A binder for this site has to satisfy two kinds of chemistry at once. The target, a lysozyme inhibitor LprI N-terminal domain-containing protein from Paracoccus sp. SM22M-07, presents a helical surface where nonpolar side chains lie among acidic and basic ones. Covering the nonpolar part can be favorable, but any charge buried along the way loses its water and needs a new partner.

The target sequence is: MLPMLVKPALSQVQCPLPSMAECAIAFGTFSSQMSIDYCVSYLDHEYRNSIIEYVQCVDVDPSLSNAQKDRDTQYAISVYNQSIELFACRLRGDPIC

The starting binder, a nanobody of 118 residues, is: QVQLQESGGGLVQAGGSLRLSCAASGSISIFIAMGWYRQAPGKEREFVAAISRGGSTDYADSVKGRFTISRDNAKNTVYLQMNSLKPEDTAVYYCAVSVFRGDPPVYWGQGTQVTVSS

Here is the predicted structure of the unmutated complex.
């Protein structure tokens, strides 16, 4: 588990908090080209869209100050980037990510 | 899926120049690095050059000063300007994408033949 930032508690209640992509954080190397292709497609489409949806949800939340919106947005971006880094680490076959 | 389409190969005299292009399409947003590899008959595929989205580059020693890699991020296209070509540059040139520069390539193009005659 690689936490990048302290999670904002309020965003977990009202906007669905992004988590790291499952195919990027799974244990072990990729078992097939198909599993690599799936994870690429997922990261580029469904996962990326979930991050965008979270950021949009945060942006229109009237209960959040501008500072809270900025923190929650930066957190979502960091989760996306960490998922990409873990995907690359898994592709390389590094023993520790 | 990711598709990589190379173009620009051909036959050229020693001392001549060629410019290769490779357009990337599909699920490409996570691939920060694009590059070129080459394979001569009977040899293993070898690294030629790579470029990151931010413009940082890396070259094999055998091509430094003669080849220049560049990219157009808006078109998701990478270019290889090959000058002062030598017969030993004869190979099939493959475009490739990696998550980061220096990482192993994930997807490859079908290749384009470059033949340098003496």
């Amino acid at each position: 588990m690689l936490p990048m930032l302290v999670k904002p508690a309020l965003s977990q209640v009202q906007c669905p908090l992004p988590s790291m992509a499952e195919c990027a954080i799974a244990f072990g190397t990729f078992s097939s080209q198909m599993s690599i292709d799936y994870c690429v497609s997922y990261l580029d489409h469904e996962y990326r869209n979930s991050i965008i949806e979270y950021v949009q949800c945060v942006d229109v939340d009237p209960s959040l100050s501008n500072a809270q919106k900025d923190r929650d947005t930066q957190y979502a971006i960091s989760v996306y980037n960490q998922s990409i880094e873990l995907f690359a680490c898994r592709l390389r076959g590094d023993p520790i990510c | 899926q990711v598709q990589l389409q190379e173009s620009g190969g051909g036959l050229v005299q020693a001392g001549g120049s060629l410019r290769l292009s490779c357009a990337a399409s599909g699920s490409i947003s996570i691939f920060i690095a694009m590059g070129w590899y080459r394979q001569a008959p009977g040899k293993e595929r070898e690294f030629v050059a790579a470029i990151s989205r931010g413009g940082s580059t890396d070259y094999a020693d055998s091509v430094k000063g003669r080849f220049t890699i560049s990219r157009d991020n808006a078109k998701n296209t990478v270019y290889l300007q090959m000058n002062s070509l030598k017969p030993e540059d004869t190979a099939v040139y493959y475009c490739a994408v990696s998550v980061f520069r220096g990482d192993p390539p994930v997807y490859w193009g079908q290749g384009t033949q470059v033949t340098v005659s003496s």

Numbering is sequential along each chain, rather than by an antibody scheme. All structures here are computed, and every effect comes from comparing predicted interfaces rather than from measurement.

Initially, the binder's CDR1 loop lies against the target's Val40, Leu43, Asp44, Ile84 and Phe87. Its CDR3 loop reaches Glu85, Phe87, Ala88 and Arg92, while binder Gln1 and Tyr107 hydrogen-bond to target Asp37. Each candidate is made from, and compared with, the best design so far, called the template. Substitutions are always in the binder.

## Candidate 1: positions 29 and 30

Ser29Arg with Ile30Leu is predicted to weaken binding greatly. In the template, Ser29 hydrogen-bonds to target Asp44 through both backbone and side chain, and Ile30 packs against target Val40, Leu43, Ile84 and Phe87. The candidate has no reliable docking, so its new contacts are unknown and neither substitution can be blamed individually.

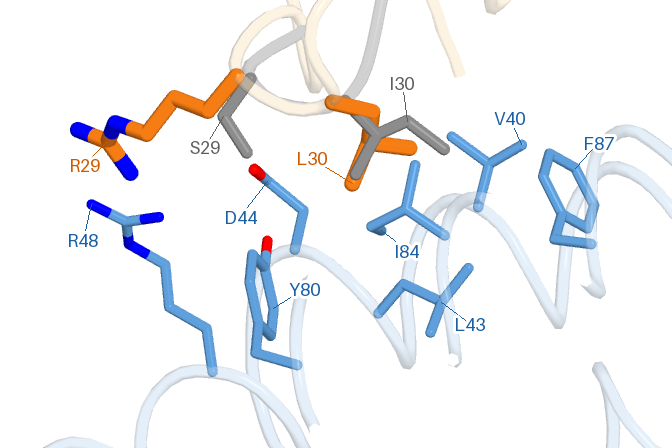
Ser29Arg and Ile30Leu near target Val40, Leu43, Asp44 and Phe87, with old side chains gray, new ones orange and target residues blue. Throughout, dashed lines are the polar contacts of just the one model drawn; only those that persist from model to model count as bonds in the text.

## Candidate 2: positions 27 and 29

Combining Ser27His and Ser29Arg gives what is expected to be a weaker binder. Ser27 rests on target Val40 and Asp44, whereas His27 touches Ser41 and Asp44 and hydrogen-bonds to the latter. Arg29 forms a salt bridge with Asp44 but also lies against the target's positively charged Arg48. Repulsion might offset the new bonds, although the contacts alone do not settle the cause.

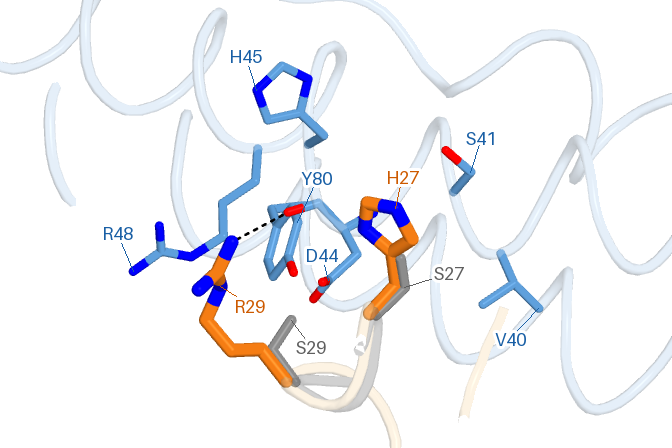
Ser27His and Ser29Arg beside target Ser41, Asp44 and Arg48.

## Candidate 3: position 26

Gly26Pro is predicted to destabilize the complex. Gly26 only grazes target Asp44, and Pro26 makes no lasting contact. Elsewhere, binder Ile28 replaces Ser27 in packing on Asp44, and Tyr107 loses its contact with target Val40. Proline restricts the backbone far more than glycine does, so it probably reshapes CDR1.

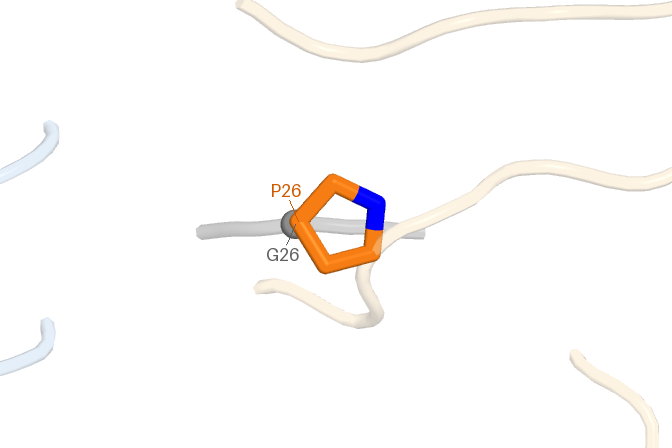
Gly26Pro, with no target residue near enough to draw.

## Candidate 4: positions 27 and 103

Ser27Thr together with Asp103Thr is predicted to be strongly deleterious. The first adds a branching methyl group beside target Val40 and Asp44. The second removes the negative charge that forms a salt bridge with target Arg92. Either could matter, and the model cannot place this candidate with confidence.

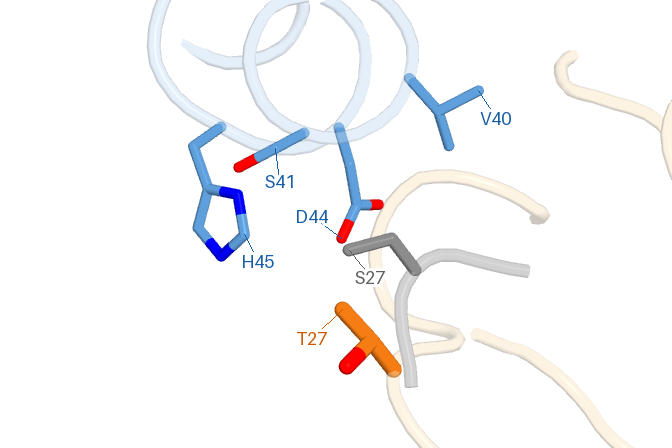
Ser27Thr near target Val40, Ser41, Asp44 and His45.

## Candidate 5: position 30

With Ile30Asp, the nanobody is expected to be a much weaker binder. No dependable complex emerges. Ile30 sits among the target's Val40, Leu43, Ile84 and Phe87, none of which can compensate a carboxylate for losing its water, so burying a charge here is probably costly.

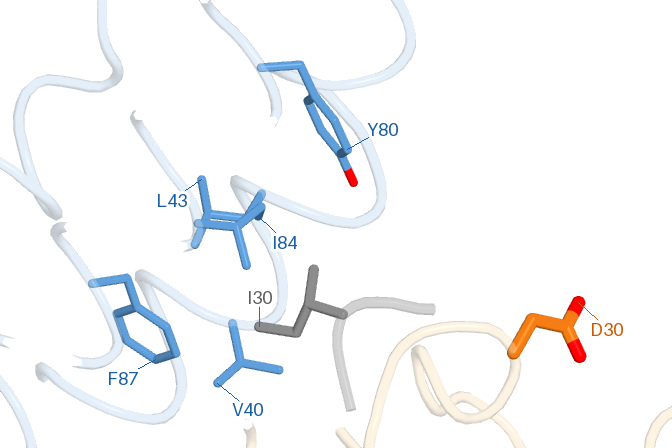
Ile30Asp, laid onto the template's pose, among target Val40, Leu43, Ile84 and Phe87.

## Candidate 6: position 30

Ile30Tyr is predicted to weaken binding sharply, leaving the docking uncertain. Tyrosine offers plenty of nonpolar surface, but its rigid ring and hydroxyl may not fit the hollow that isoleucine occupies between target Leu43 and Phe87. The position appears to select for shape as well as hydrophobicity.

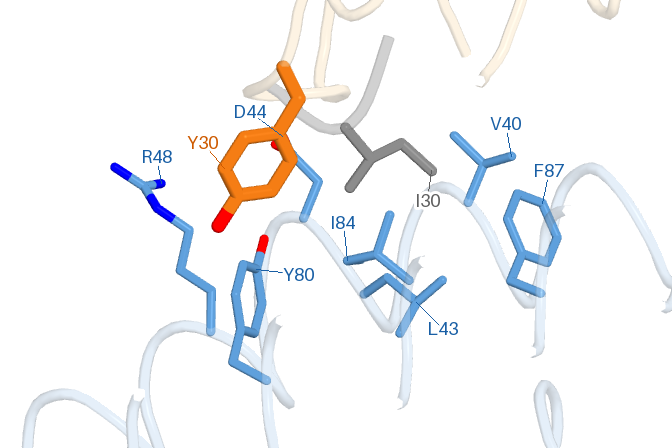
Ile30Tyr, overlaid on the template's pose, near target Leu43, Tyr80, Ile84 and Phe87.

## Candidate 7: position 99

Val99Thr is predicted to destabilize the complex severely. Val99 in CDR3 packs against target Phe87 and Ala88, and the threonine variant finds no trustworthy placement. The two residues have almost the same shape, which points to polarity: a hydroxyl replaces a methyl against side chains that cannot hydrogen-bond to it.

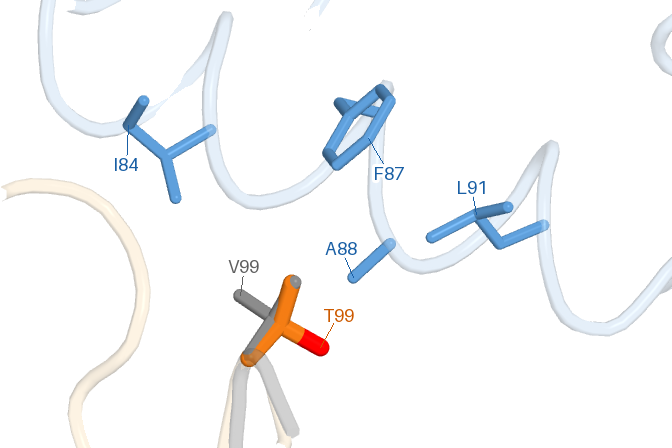
Val99Thr beside target Ile84, Phe87, Ala88 and Leu91.

## Candidate 8: positions 32 and 33

Ile32Ser and Ala33Glu together are predicted to strengthen binding. Neither CDR1 position touches the target consistently, before or after, so the contacts do not explain the gain. An indirect effect on loop conformation is possible, and the credit cannot be divided. Both substitutions are carried forward in a new template.

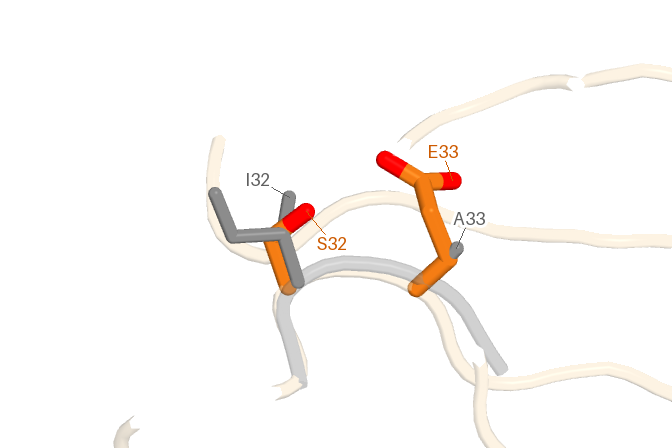
Ile32Ser and Ala33Glu, with no target residue close enough to show.

## Candidate 9: positions 103 and 106

Asp103Pro with Val106Ile yields what is expected to be a far weaker binder. In the template, Asp103 pairs with target Arg92 and Val106 packs on target Leu91. The candidate loses the charge, constrains the CDR3 backbone and enlarges a packing residue all at once. With no credible docking, these effects cannot be separated.

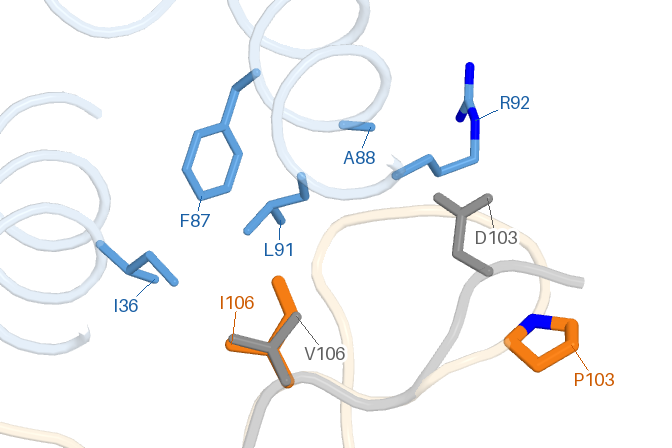
Asp103Pro and Val106Ile, laid onto the template's pose, near target Leu91 and Arg92.

## Candidate 10: position 31

Phe31Leu is predicted to be highly deleterious. Phe31 lies against target Val40, and the leucine variant does not settle into a reliable complex. That modest contact hardly explains so large a loss. The flat ring may also support the binder's own loops in a way leucine cannot.

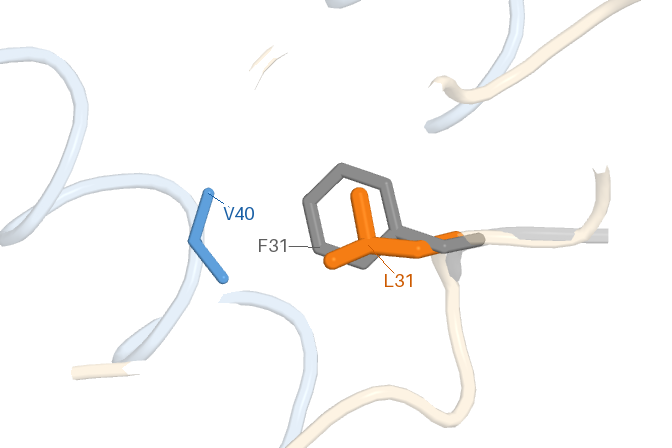
Phe31Leu next to target Val40.

## Candidate 11: positions 29 and 103

Binding is predicted to weaken greatly with Ser29Thr and Asp103Ser. Threonine retains a hydroxyl that could in principle bond to target Asp44, whereas serine cannot replace the salt bridge to target Arg92. That makes the lost charge a reasonable suspect, but the placement is uncertain and neither substitution is isolated.

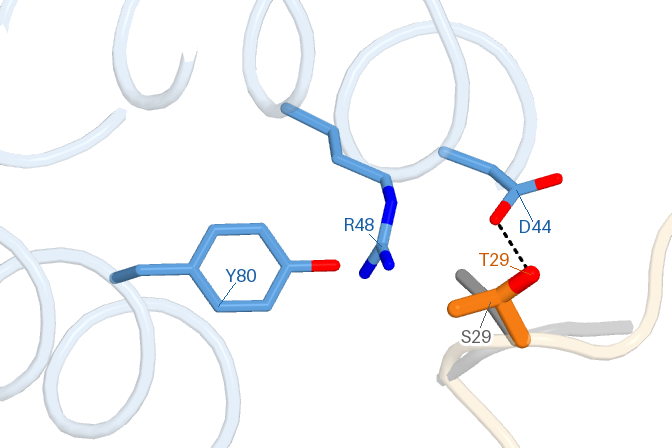
Ser29Thr near target Asp44, Arg48 and Tyr80.

## Candidate 12: position 30

Ile30Leu on its own is predicted to be neutral. Leu30 keeps the packing on target Val40 and Leu43 but loses Ile84 and Phe87. Meanwhile, binder Ser27 trades its Val40 contact for a hydrogen bond to Asp44, and Asp103 gains packing on Arg92. An aliphatic residue of equal size thus seems tolerable, at least in this background. The template keeps Ile30.

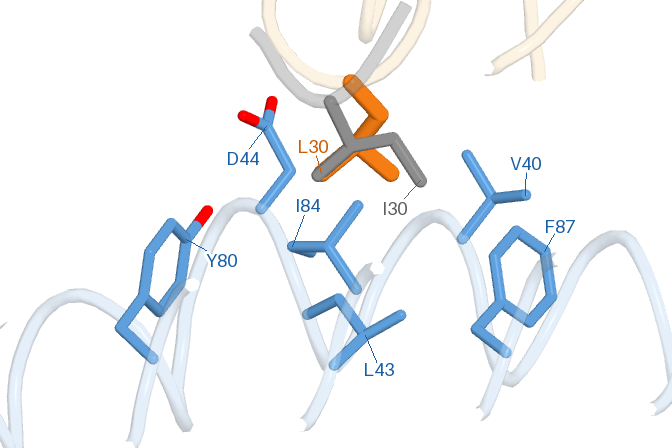
Ile30Leu among target Val40, Leu43, Ile84 and Phe87.

## Candidate 13: position 29

Ser29Arg alone is predicted to destabilize the complex greatly. The nanobody docks differently, and the serine's hydrogen bonds to target Asp44 are gone. Arg29 instead forms salt bridges with target Asp59 and Asp70, hydrogen-bonds to Asn66, and packs on Asp59, Lys69 and Thr73. Attractive contacts at one residue say little when the whole interface has moved.

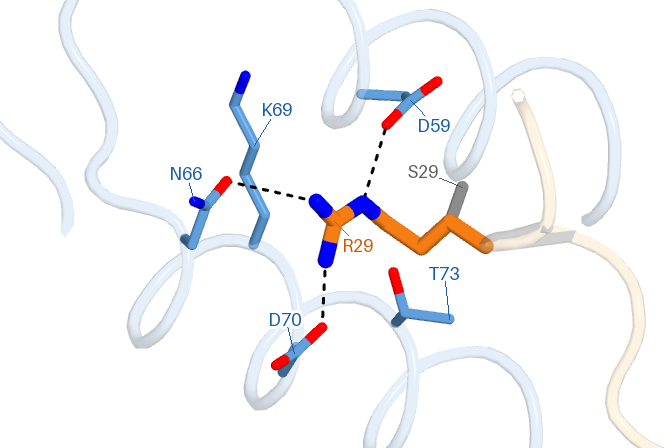
Ser29Arg, with the old binder laid onto the new pose, near target Asp59, Asn66, Lys69 and Asp70.

## Candidate 14: positions 26 and 31

The pair Gly26Gln and Phe31Tyr is predicted to be very deleterious. One puts a side chain on a glycine that just brushes target Asp44, and the other adds a hydroxyl to the ring lying on target Val40. The model offers no convincing arrangement from which to apportion the loss.

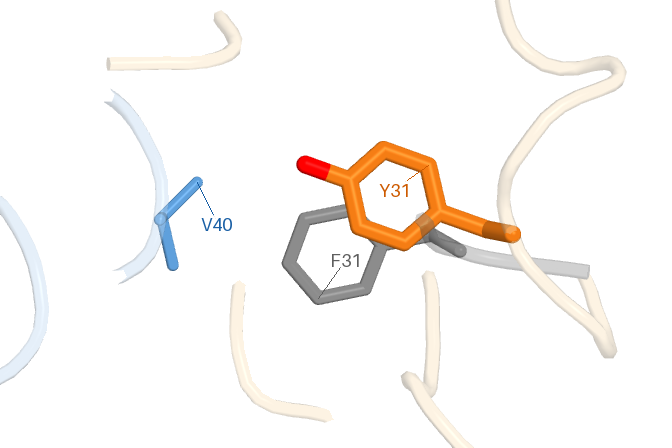
Phe31Tyr, overlaid on the template's pose, beside target Val40.

## Candidate 15: positions 27 and 31

A nanobody carrying Ser27Asp and Phe31Tyr is expected to be a much weaker binder. Its docking is unresolved, but in the template's geometry Asp27 would bring a negative charge next to target Asp44, inviting repulsion. Tyr31 may also contribute, having appeared in the previous candidate too, though it has not been tested alone.

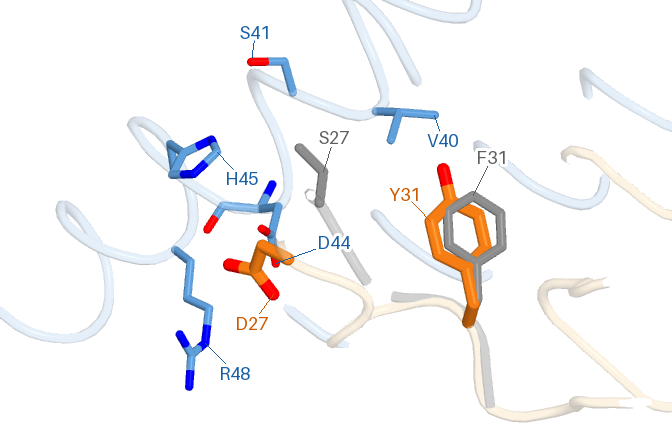
Ser27Asp and Phe31Tyr, laid onto the template's pose, near target Val40, Ser41 and Asp44.

## Candidate 16: position 103

Asp103Glu is predicted to weaken binding. Glu103 preserves the salt bridge with target Arg92 and also packs against it, so no lost contact accounts for the result. The extra methylene may make the pairing less well aligned, or add flexibility that must be given up on binding.

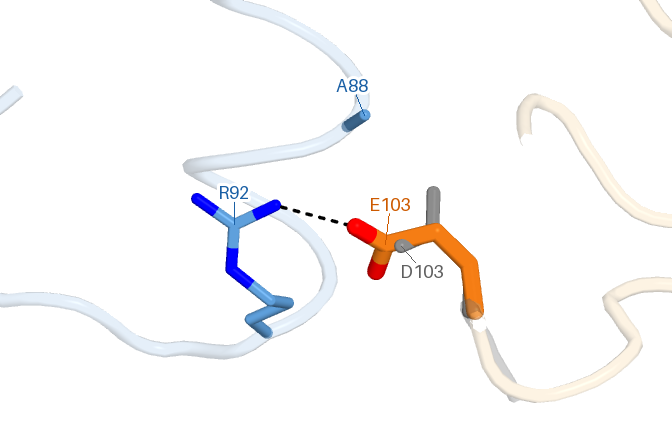
Asp103Glu beside target Ala88 and Arg92.

## Candidate 17: position 26

By itself, Gly26Gln is predicted to be strongly deleterious. Gln26 has no persistent target contact, yet its neighbors rearrange. Binder Ser27 loses its packing on target Val40 and Asp44, Ile28 moves onto Asp44, and Ser29 gains a hydrogen bond to Tyr80. Proline caused a similar shift, suggesting that the loop relies on a backbone conformation best suited to glycine. This substitution could therefore explain candidate 14 without any penalty from Tyr31.

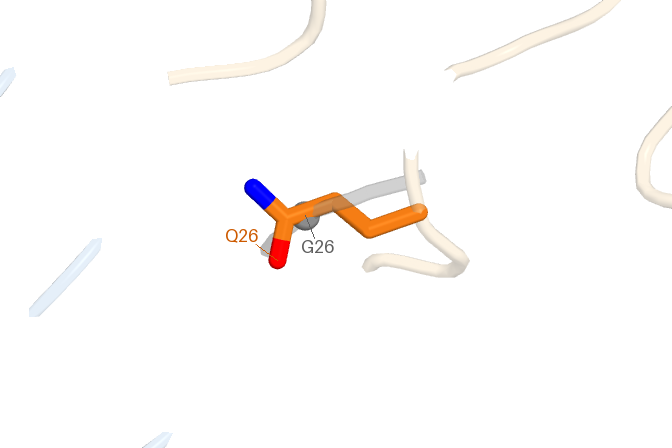
Gly26Gln, with no target residue within drawing range.

## Candidate 18: positions 27 and 100

Ser27His with Phe100Tyr is predicted to stabilize the complex. His27 gives up the serine's contact with target Val40, but packs against and hydrogen-bonds to both Ser41 and Asp44, polar partners that suit an imidazole ring. In CDR3, Tyr100 stays on target Glu85 and Ala88 while losing the contact Phe100 makes with Ile84 in the template. Binder Gln1 also loses its packing on Asp37. The histidine's bonds are a plausible source of the gain, but its share is not isolated. Both substitutions enter the template.

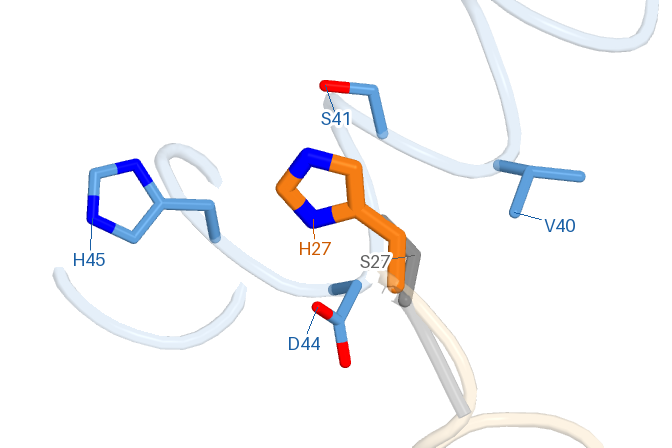
Ser27His near target Val40, Ser41, Asp44 and His45.

## Candidate 19: position 29

On this template, Ser29Arg is predicted to be beneficial, and it is retained. In place of the serine's hydrogen bonds, Arg29 makes a salt bridge with target Asp44 and a hydrogen bond to that residue's backbone. It also packs on Asp44 and Arg48, despite sharing the latter's charge.

The same substitution fares badly in candidate 13, which lacks His27 and Tyr100. It also accompanies a loss in candidate 2, which has His27 and very similar Arg29 contacts but lacks Ser32, Glu33 and Tyr100. The accumulated substitutions may hold the binder where the salt bridge pays off, although the contacts do not show how.

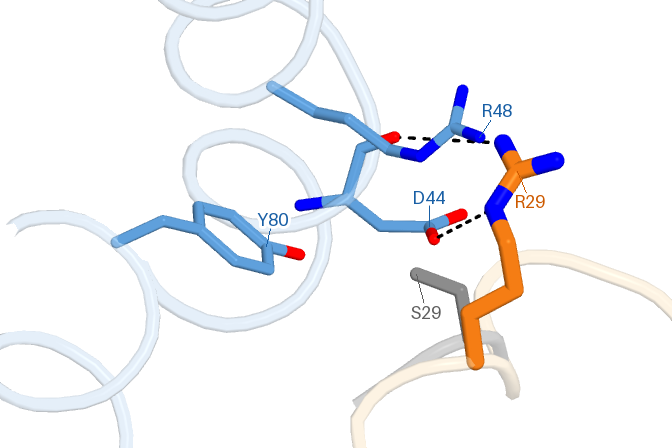
Ser29Arg beside target Asp44, Arg48 and Tyr80.

## What the target wants

The best design overall is candidate 19, which carries Ser27His, Ser29Arg, Ile32Ser, Ala33Glu and Phe100Tyr. It has a confidently modelled interface and is expected to be a much stronger binder than the starting nanobody.

Its sequence is: QVQLQESGGGLVQAGGSLRLSCAASGHIRIFSEMGWYRQAPGKEREFVAAISRGGSTDYADSVKGRFTISRDNAKNTVYLQMNSLKPEDTAVYYCAVSVYRGDPPVYWGQGTQVTVSS

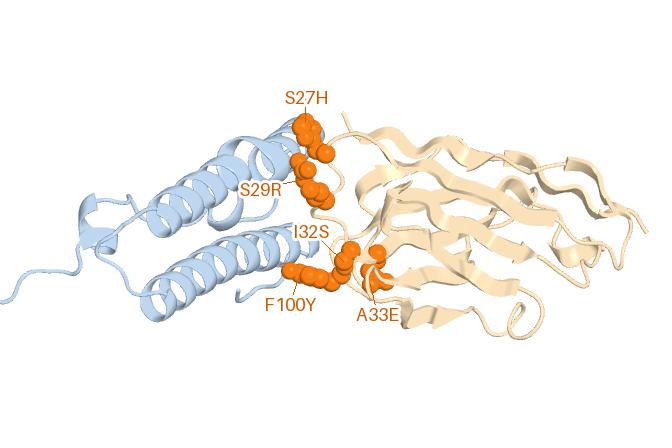
The final complex, with the target pale blue, the binder pale orange and side chains that differ from the start as orange spheres.

The predictions favor a closely fitted nonpolar center. Binder position 30 needs a medium-sized aliphatic side chain, isoleucine or leucine, against the target patch formed by Val40, Leu43, Ile84 and Phe87. Val99 covers target Phe87 and Ala88, and Phe31 covers Val40. Aspartate or tyrosine at 30, threonine at 99 and leucine at 31 are all best avoided.

Around that center, the predictions favor complementary polar groups. Target Asp44 is met by His27 and Arg29, with the arginine helping only once Ser32, Glu33, His27 and Tyr100 are in place. Target Arg92 is best paired with aspartate at 103, since glutamate fares worse and every uncharged replacement, each tried alongside another substitution, accompanies a large predicted loss. Tyr100 supplies a ring against target Glu85 and Ala88, and the unaltered Tyr107 hydrogen-bonds to Asp37.

Finally, the predictions favor keeping Gly26 and the Ser32 and Glu33 pair, although these residues make little or no contact with the target. An acidic residue at 27, next to target Asp44, is probably unwise, and any added charge should be judged in the full sequence that will carry it.